The binder covers a largely helical surface of demethylmenaquinone methyltransferase from Rhodobacterales. The site joins the N-terminal helix to a helix late in the chain and nearby loops, mixing nonpolar side chains with charged ones.

Target sequence: MLTFDAEVTRILDNAYQGADITRRRRASFDALKPGPGEAILDVGCGNGLLTRELARAVGPEGQIIGIDPSDDMLSVAKEKCGAFDQVSFLRGVATDLPLDDAFADKAVSVQVFEYTDDIRAAAAEVLRCIKPGGMLVISDLHFGSFIWFSDVPDRMERMKSSRDQHFASGSIPERLPALLRSEGHLVEDVVPVTLVDHRLNPDGVAMMMMHLMRGFAIDQGHIDAAEAQAWFDQQVALARDGRFFFSITQFVCVARKSGLQEVS

The binder is a nanobody, numbered sequentially rather than by an antibody scheme.

Starting sequence: EVQLVESGGGLVQPGGSLRLSCAASGRTWDLIAMGWFRQAPGQEREFVALIILWIDITDYSDSAKGRFTISRDNAKNTVYLQMNSLKPEDTGVYFCAALPFDPSRGTYWGQGTQVTVSS

Predicted complex (target, then binder):
């Protein structure tokens, strides 16, 4: 019954329940401005944390549809949202949603587009499901946006250059406004949410990025193993000395579907 | 692509101990978690233990708590399951699992290693 991704997600939800994850979820919610009676799509709903908040906001006269490609994630989300009759869940991907044209008043997508190969197709598919004049909120971390202190700046720049080669899709937030405008839609706002870790929290984004970047840089020959480990160890030492500083920005793109439907 | 190779299984008497190993190769830099599942004959595969690779957060099934310990050696891309106080109901094929950061790749599974606990 239990899949490995469901077990890992449960553990990470507990570890990630800190202020950073809550702040990011709240920013997407606030940008979407869910209101009573609205029909809203939660694209890539995962374990249903945002879905539950949306259900409360739209009330019993509204409708929330959570969509995720993972049946196991949907099972967790169904349990979490079981008190809300207005919530339902469907299996799907952002590029192929099992919904009719112009079904919803609004849609939200959090950390989905950064894993999507064809973001134009995904945006078009989500927008197809939204009524003319409806709202779309897309929120993704920009993995190229971090400010990251190091006593050895040349080495840090080499690590950042290595990161950029793997995490190029982390540039999605800077590309979305132009993409949506090129399809004829209005981009009403792009809201930055900057997360700061000045302690090197063991369950935080900085520690995870250090793990992933070290391994990638070594594997790709961008830096040798000894120098990559020295980089990692110095970051840990900075934290012990009270000198660690990392930030990363999530961008919340707020768009309005045009009144004219694009023929594809 | 990630390949997982389990080892360390075998026949052991009740009360005995075994240490399983799972060596990961390939795109191991992309992994965020590894763990163990087991499958007894005629039963569904069940969770045993996991470890989050970038922090020392572990979790165990109720049947494993207090008897099994998961640990890792990141330099070797290897995860271990130390199994103590083994019981006949621990008999089964033990599978290693690994979860990548990129969710589009899904979970990687090993071929399994047999553990048999019998008198």

All structures and binding effects here are computed, not measured in a laboratory. Each mutant is built on and compared with the best design so far, called the incumbent. Edits are always to the binder.

## Mutant 1: CDR2

If L53->S/W54->L is made, binding is predicted to be much poorer. L53 only grazes target H211, but W54 lies against target L12, Y16, M207, M208 and H211. The mutant cannot be placed reliably, so its contacts are unknown. Leucine may be too small to fill this mostly nonpolar patch, though the serine could also contribute.

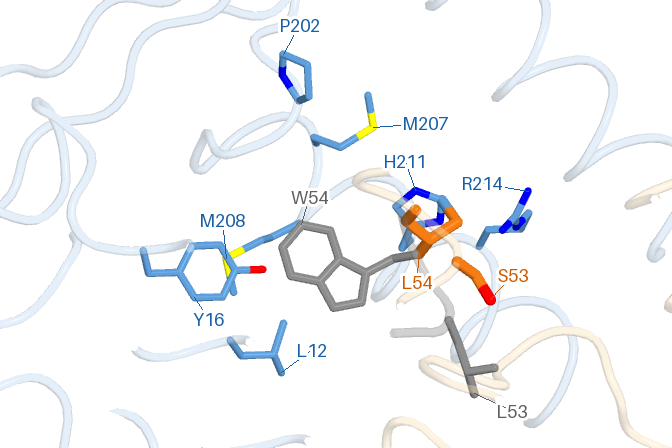
L53->S/W54->L near target L12, Y16, M208 and H211, with old side chains gray, new ones orange and target residues blue. Here and below, any dashes link polar atoms that lie close in one sampled model; some don't hold up in repeat predictions, and the text doesn't count them.

## Mutant 2: CDR3

The A97->Y/F101->M/P103->M variant shows sharply reduced predicted binding. In the incumbent, A97 meets target F4, P103 meets target Y115, and F101 nestles among target Y115, F143, F167, M208 and L212. No dependable pose emerges. Crowding at 97, a lost ring at 101 and a looser loop are all plausible causes.

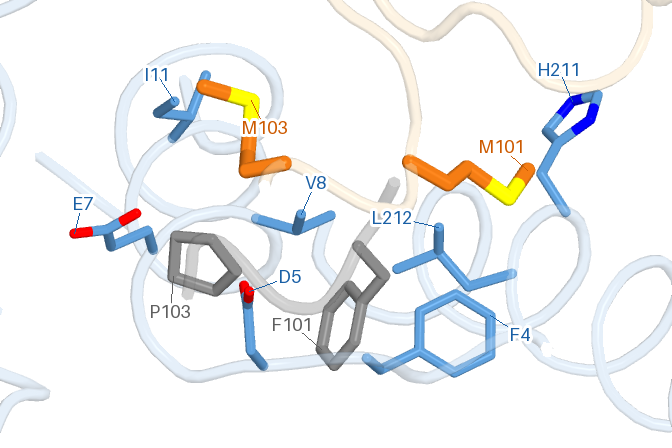
F101->M/P103->M with target V8, I11, H211 and L212.

## Mutant 3: CDR1 and CDR2

Here W29->Y/I52->F lowers predicted binding. Y29 keeps tryptophan's packing against target G215, F216 and D219, but loses target H166 and the hydrogen bond to D219. F52 adds target V8 to its neighbours I11 and L12. Binder L31 also loses its backbone hydrogen bond to target H211, so weaker CDR1 anchoring may outweigh the added packing.

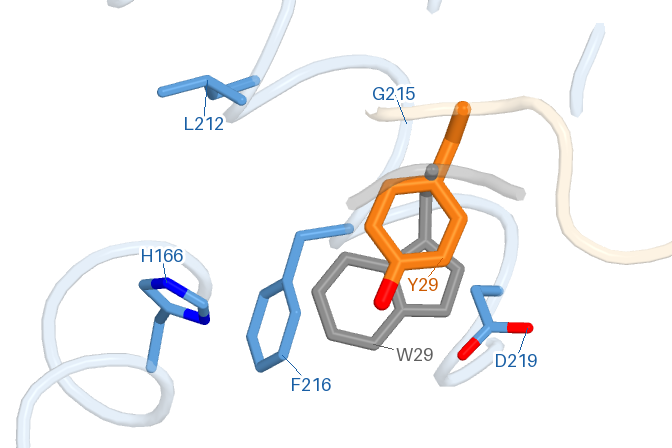
W29->Y beside target H166, G215, F216 and D219.

## Mutant 4: CDR1 and CDR3

Compared with the incumbent, R27->N/A98->G/D102->L brings a large loss of predicted affinity. The original residues merely brush target H166, F4 and Y115, respectively, and the mutant's placement is uncertain. Such light contacts do not explain the loss.

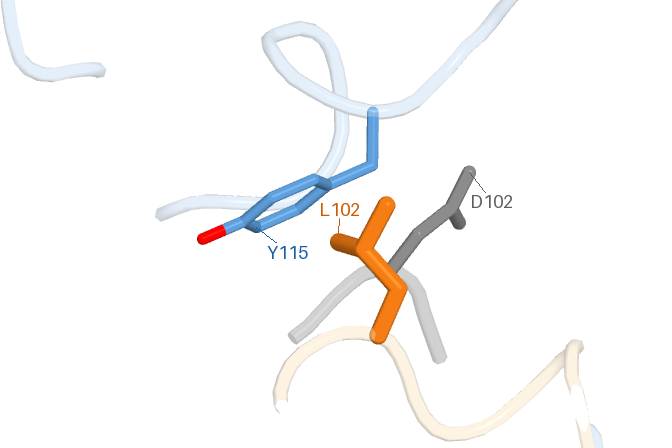
D102->L beside target Y115.

## Mutant 5: CDR1 and CDR3

For A33->M/L99->M/P103->M, the prediction is an affinity loss. M33 keeps target V8 but loses F4. Position 99 exchanges target F4, D5 and V8 for L12, and position 103 exchanges target Y115 for M73. Binder L50 also leaves target F4, and F101 leaves target F167. The flexible methionines appear to disturb the close fit around F4.

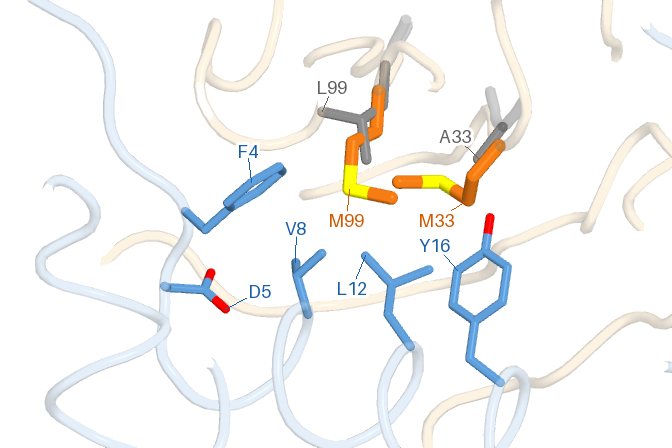
A33->M/L99->M around target F4, D5, V8 and L12.

## Mutant 6: CDR1 and CDR2

The effect of I32->L/W54->F/I57->R is weaker modelled binding. L32 reaches target V8, and R57 replaces a marginal contact with a salt bridge to target D203. However, F54 retains only target H211 from tryptophan's patch. Binder W29 and L31 lose their hydrogen bonds, and F101 loses target F167. These losses may outweigh the new charge pair.

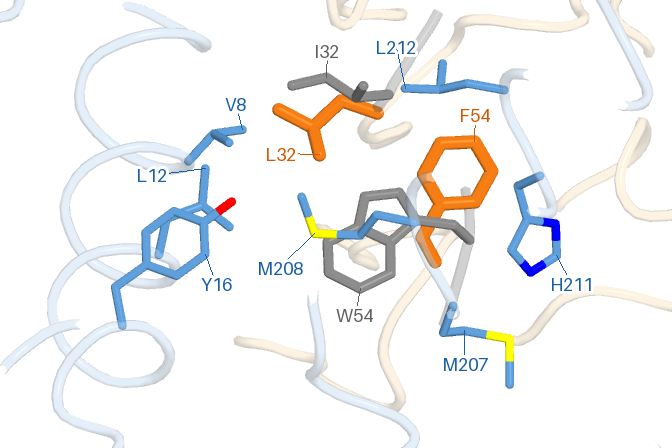
I32->L/W54->F among target V8, L12, M208 and H211.

## Mutant 7: CDR2 and CDR3

With D59->E/L99->Y/F101->R, binding is likely to be far poorer. D59 pairs with target R10, while L99 and F101 cover largely nonpolar surfaces. The model finds no convincing complex. Putting a charge in F101's hydrophobic pocket is a reasonable suspect, as is tyrosine's bulk at 99.

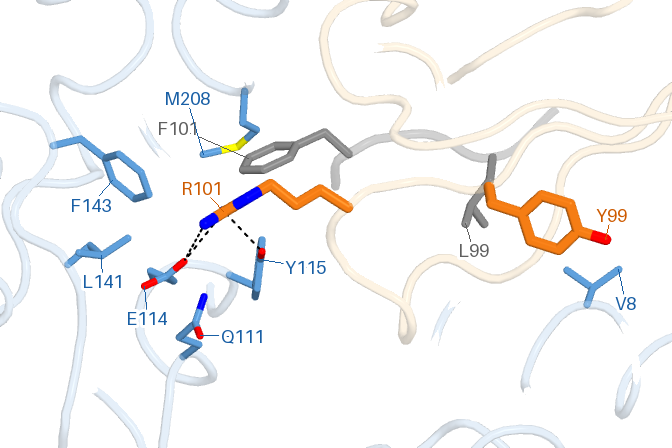
L99->Y/F101->R near target V8, Y115, F143 and M208.

## Mutant 8: CDR2 and CDR3

The I55->N/D59->E/T107->D variant shows improved predicted binding. I55 simply rests on target P202 and D203, whereas the N55 amide hydrogen-bonds to the P202 backbone and to D203. The longer E59 keeps the salt bridge to target R10 without aspartate's close approach to the like-charged target E7. D107 largely gives up threonine's packing on target F4.

Better polar matching at 55 and 59 may explain the gain, although neither is tested alone. All three edits pass into the new incumbent.

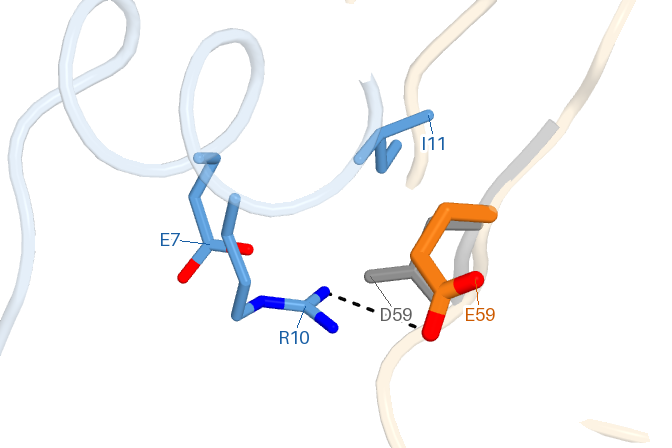
D59->E beside target E7, R10 and I11.

## Mutant 9: CDR1 and CDR2

Here I32->P/L53->I greatly lowers predicted binding. I32 and L53 have only glancing contact with target L212 and H211, respectively, yet the mutant has no trustworthy pose. Proline and beta-branched isoleucine both restrict the backbone, so altered loop shape is one possible cause.

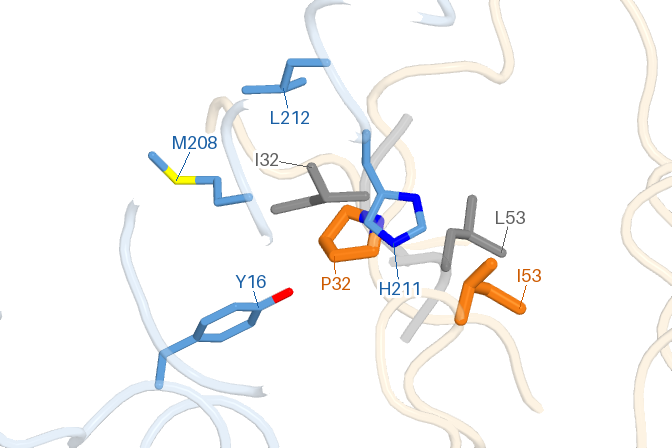
I32->P/L53->I near target M208, H211 and L212.

## Mutant 10: CDR1 and CDR2

Relative to the incumbent, I32->L/N55->I shows a steep loss of computed affinity, and its binding position is unresolved. Isoleucine cannot make asparagine's side-chain hydrogen bonds to target P202 and D203. Yet the starting design is placed with I55 present, so the edit at 32, near target L212, may matter too.

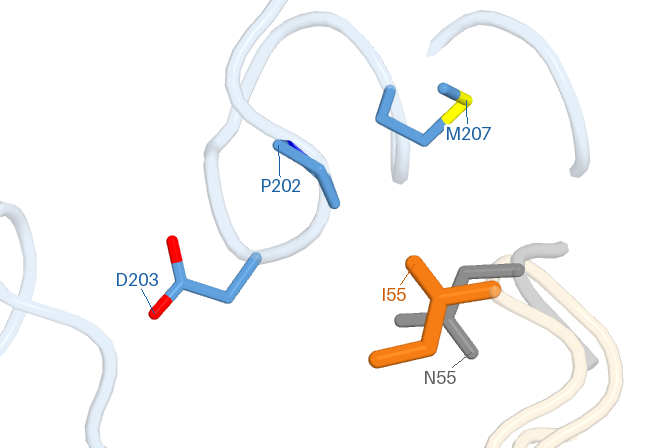
N55->I beside target P202, D203 and M207.

## Mutant 11: CDR1 and CDR2

For M34->F/N55->R, a large affinity loss is predicted. Position 34 loses its faint contact with target F4, and R55 replaces asparagine's hydrogen bonds with a salt bridge to target D203. The binder shifts: its framework gains target L2 and V8, while A33 leaves target V8 and L50 leaves target F4 and E7. The salt bridge apparently cannot offset this disruption.

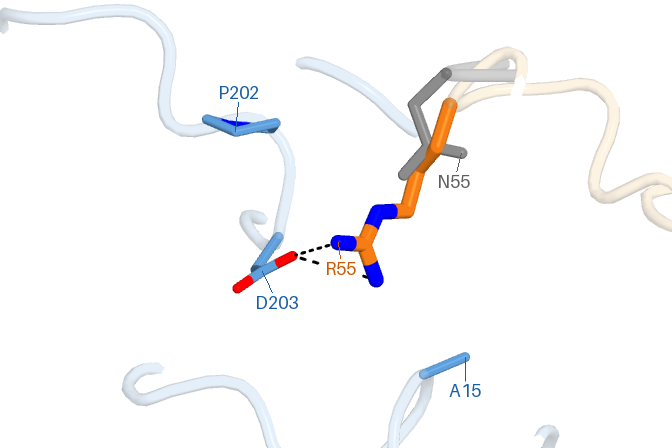
N55->R near target A15, P202 and D203.

## Mutant 12: CDR1 and CDR2

The effect of I32->M/N55->H is much weaker predicted binding, with no reliable docking. Histidine can hydrogen-bond, but its ring may not reproduce asparagine's fit against target P202 and D203. I32, on the fringe of target L212, again changes too, so the cause remains ambiguous.

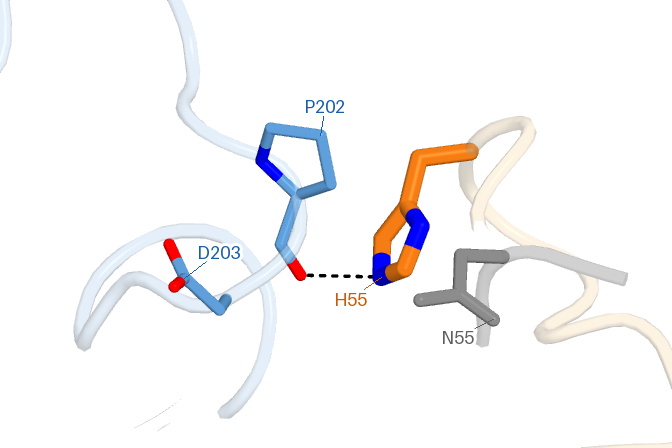
N55->H beside target P202 and D203.

## Mutant 13: CDR2

If W54->F/I57->R is made, binding is expected to be better. F54 gives up target L12 and tryptophan's hydrogen bond to the target P202 backbone, but keeps M207, M208 and H211 and adds D203. R57 turns light contacts into packing on target I11 and a salt bridge to D203. Binder D102 also settles against target Y115. Both edits join the incumbent.

This pair also appears in mutant 6, where F54 packs less extensively. The different outcome may reflect keeping I32, the edits inherited from mutant 8, or both.

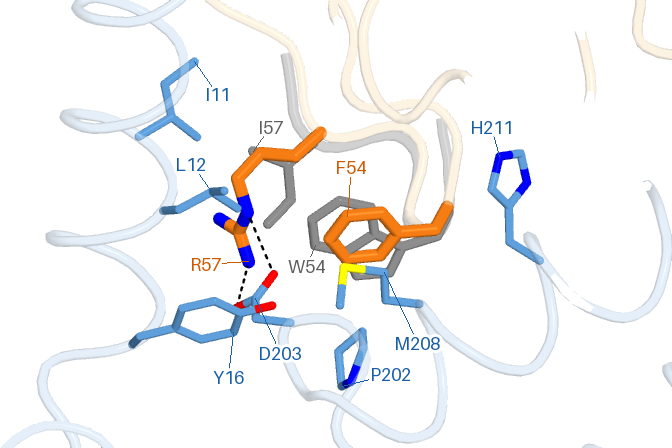
W54->F/I57->R among target I11, D203, M208 and H211.

## Mutant 14: CDR2 and CDR3

The L53->F/F54->S/S104->L variant shows greatly reduced predicted binding. F53 and L104 firm up slight contacts with target H211 and Y115, respectively. S54 still meets target M207, M208 and H211 but loses D203, and binder E59 loses its salt bridge to target R10. Serine probably buries too little surface to replace a ring.

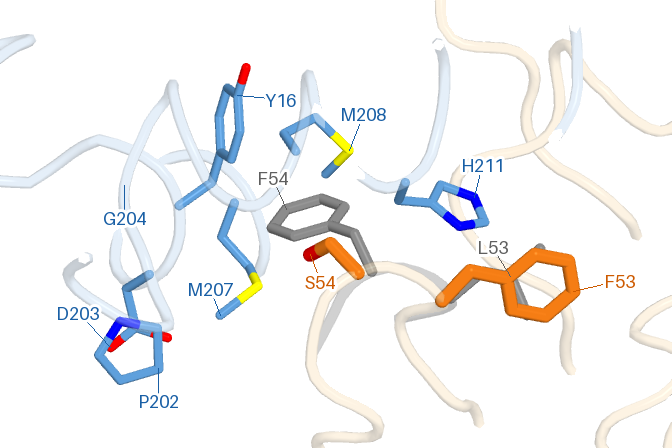
L53->F/F54->S near target D203, M207, M208 and H211.

## Mutant 15: CDR1 and CDR3

Here R27->T/L99->D lowers modelled binding. Position 27 has no stable target contact before or after. D99 abandons leucine's site on target F4, D5 and V8 and hydrogen-bonds to the backbone of target M1 and L2. The pose moves, taking binder L50 off target V8 and I11. A carboxylate seems ill suited to a nonpolar site beside acidic D5.

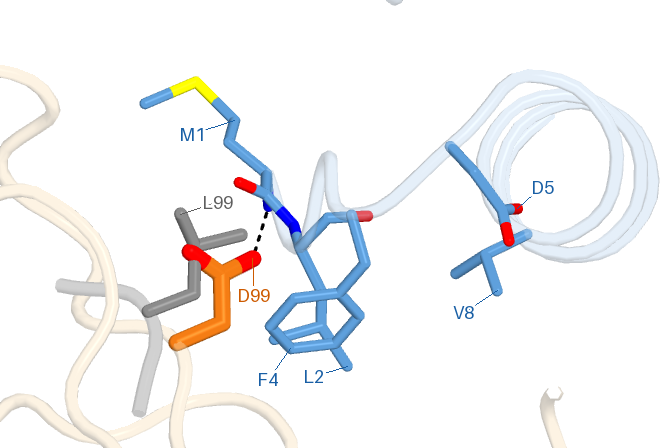
L99->D near target M1, L2, F4, D5 and V8.

## Mutant 16: CDR1 and CDR2

Against the incumbent, D30->Y/N55->L shows a large loss of predicted affinity and cannot be positioned with confidence. D30 scarcely reaches target L212, while leucine at 55 removes the amide that bonds to target P202 and D203. That loss is a plausible cause, though tyrosine's bulk may contribute.

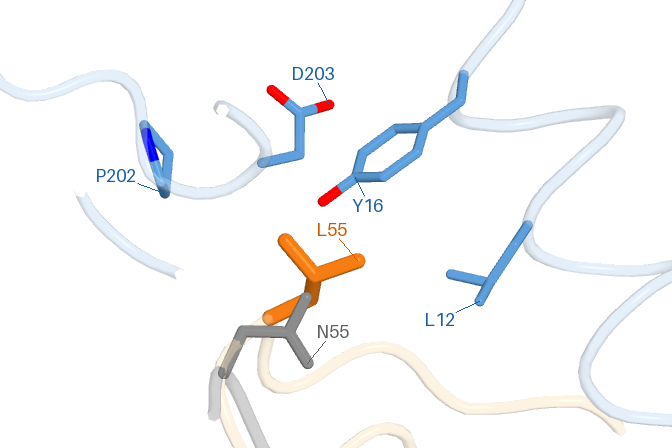
N55->L near target Y16, P202 and D203.

## What the target favors

Mutant 13 is the best design overall, carrying W54->F/I55->N/I57->R/D59->E/T107->D. It is predicted to bind far better than the start, with moderate confidence in the modelled interface.

Final sequence: EVQLVESGGGLVQPGGSLRLSCAASGRTWDLIAMGWFRQAPGQEREFVALIILFNDRTEYSDSAKGRFTISRDNAKNTVYLQMNSLKPEDTGVYFCAALPFDPSRGDYWGQGTQVTVSS

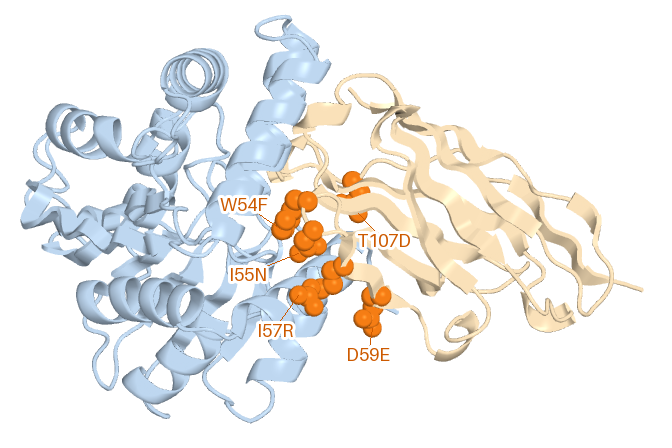
The final complex, with the target pale blue, the binder pale orange and side chains that differ from the start as orange spheres.

The predictions favor a hydrophobic core with well-matched polar edges. Small binder residues A33 and A97, with aliphatic L50 and L99, fit around target F4 and V8. Aromatic side chains suit three further sites: W29 against target F216, F54 against target M207, M208 and H211, and F101 among target Y115, F143 and L212.

At the edges, the favored combination is an amide at binder 55 for target P202 and D203, arginine at 57 for D203, and glutamate at 59 for target R10. Binder D107 ends up near the like-charged target D5 and may be only a passenger.

Because every mutant combines edits, the cautions are inferences. The predictions argue against charge at binder 99 or 101, bulk at 33 or 97, losing the ring at 54, and replacing N55 or the lightly contacting I32. They also discourage gaining a salt bridge at the cost of the surrounding packing.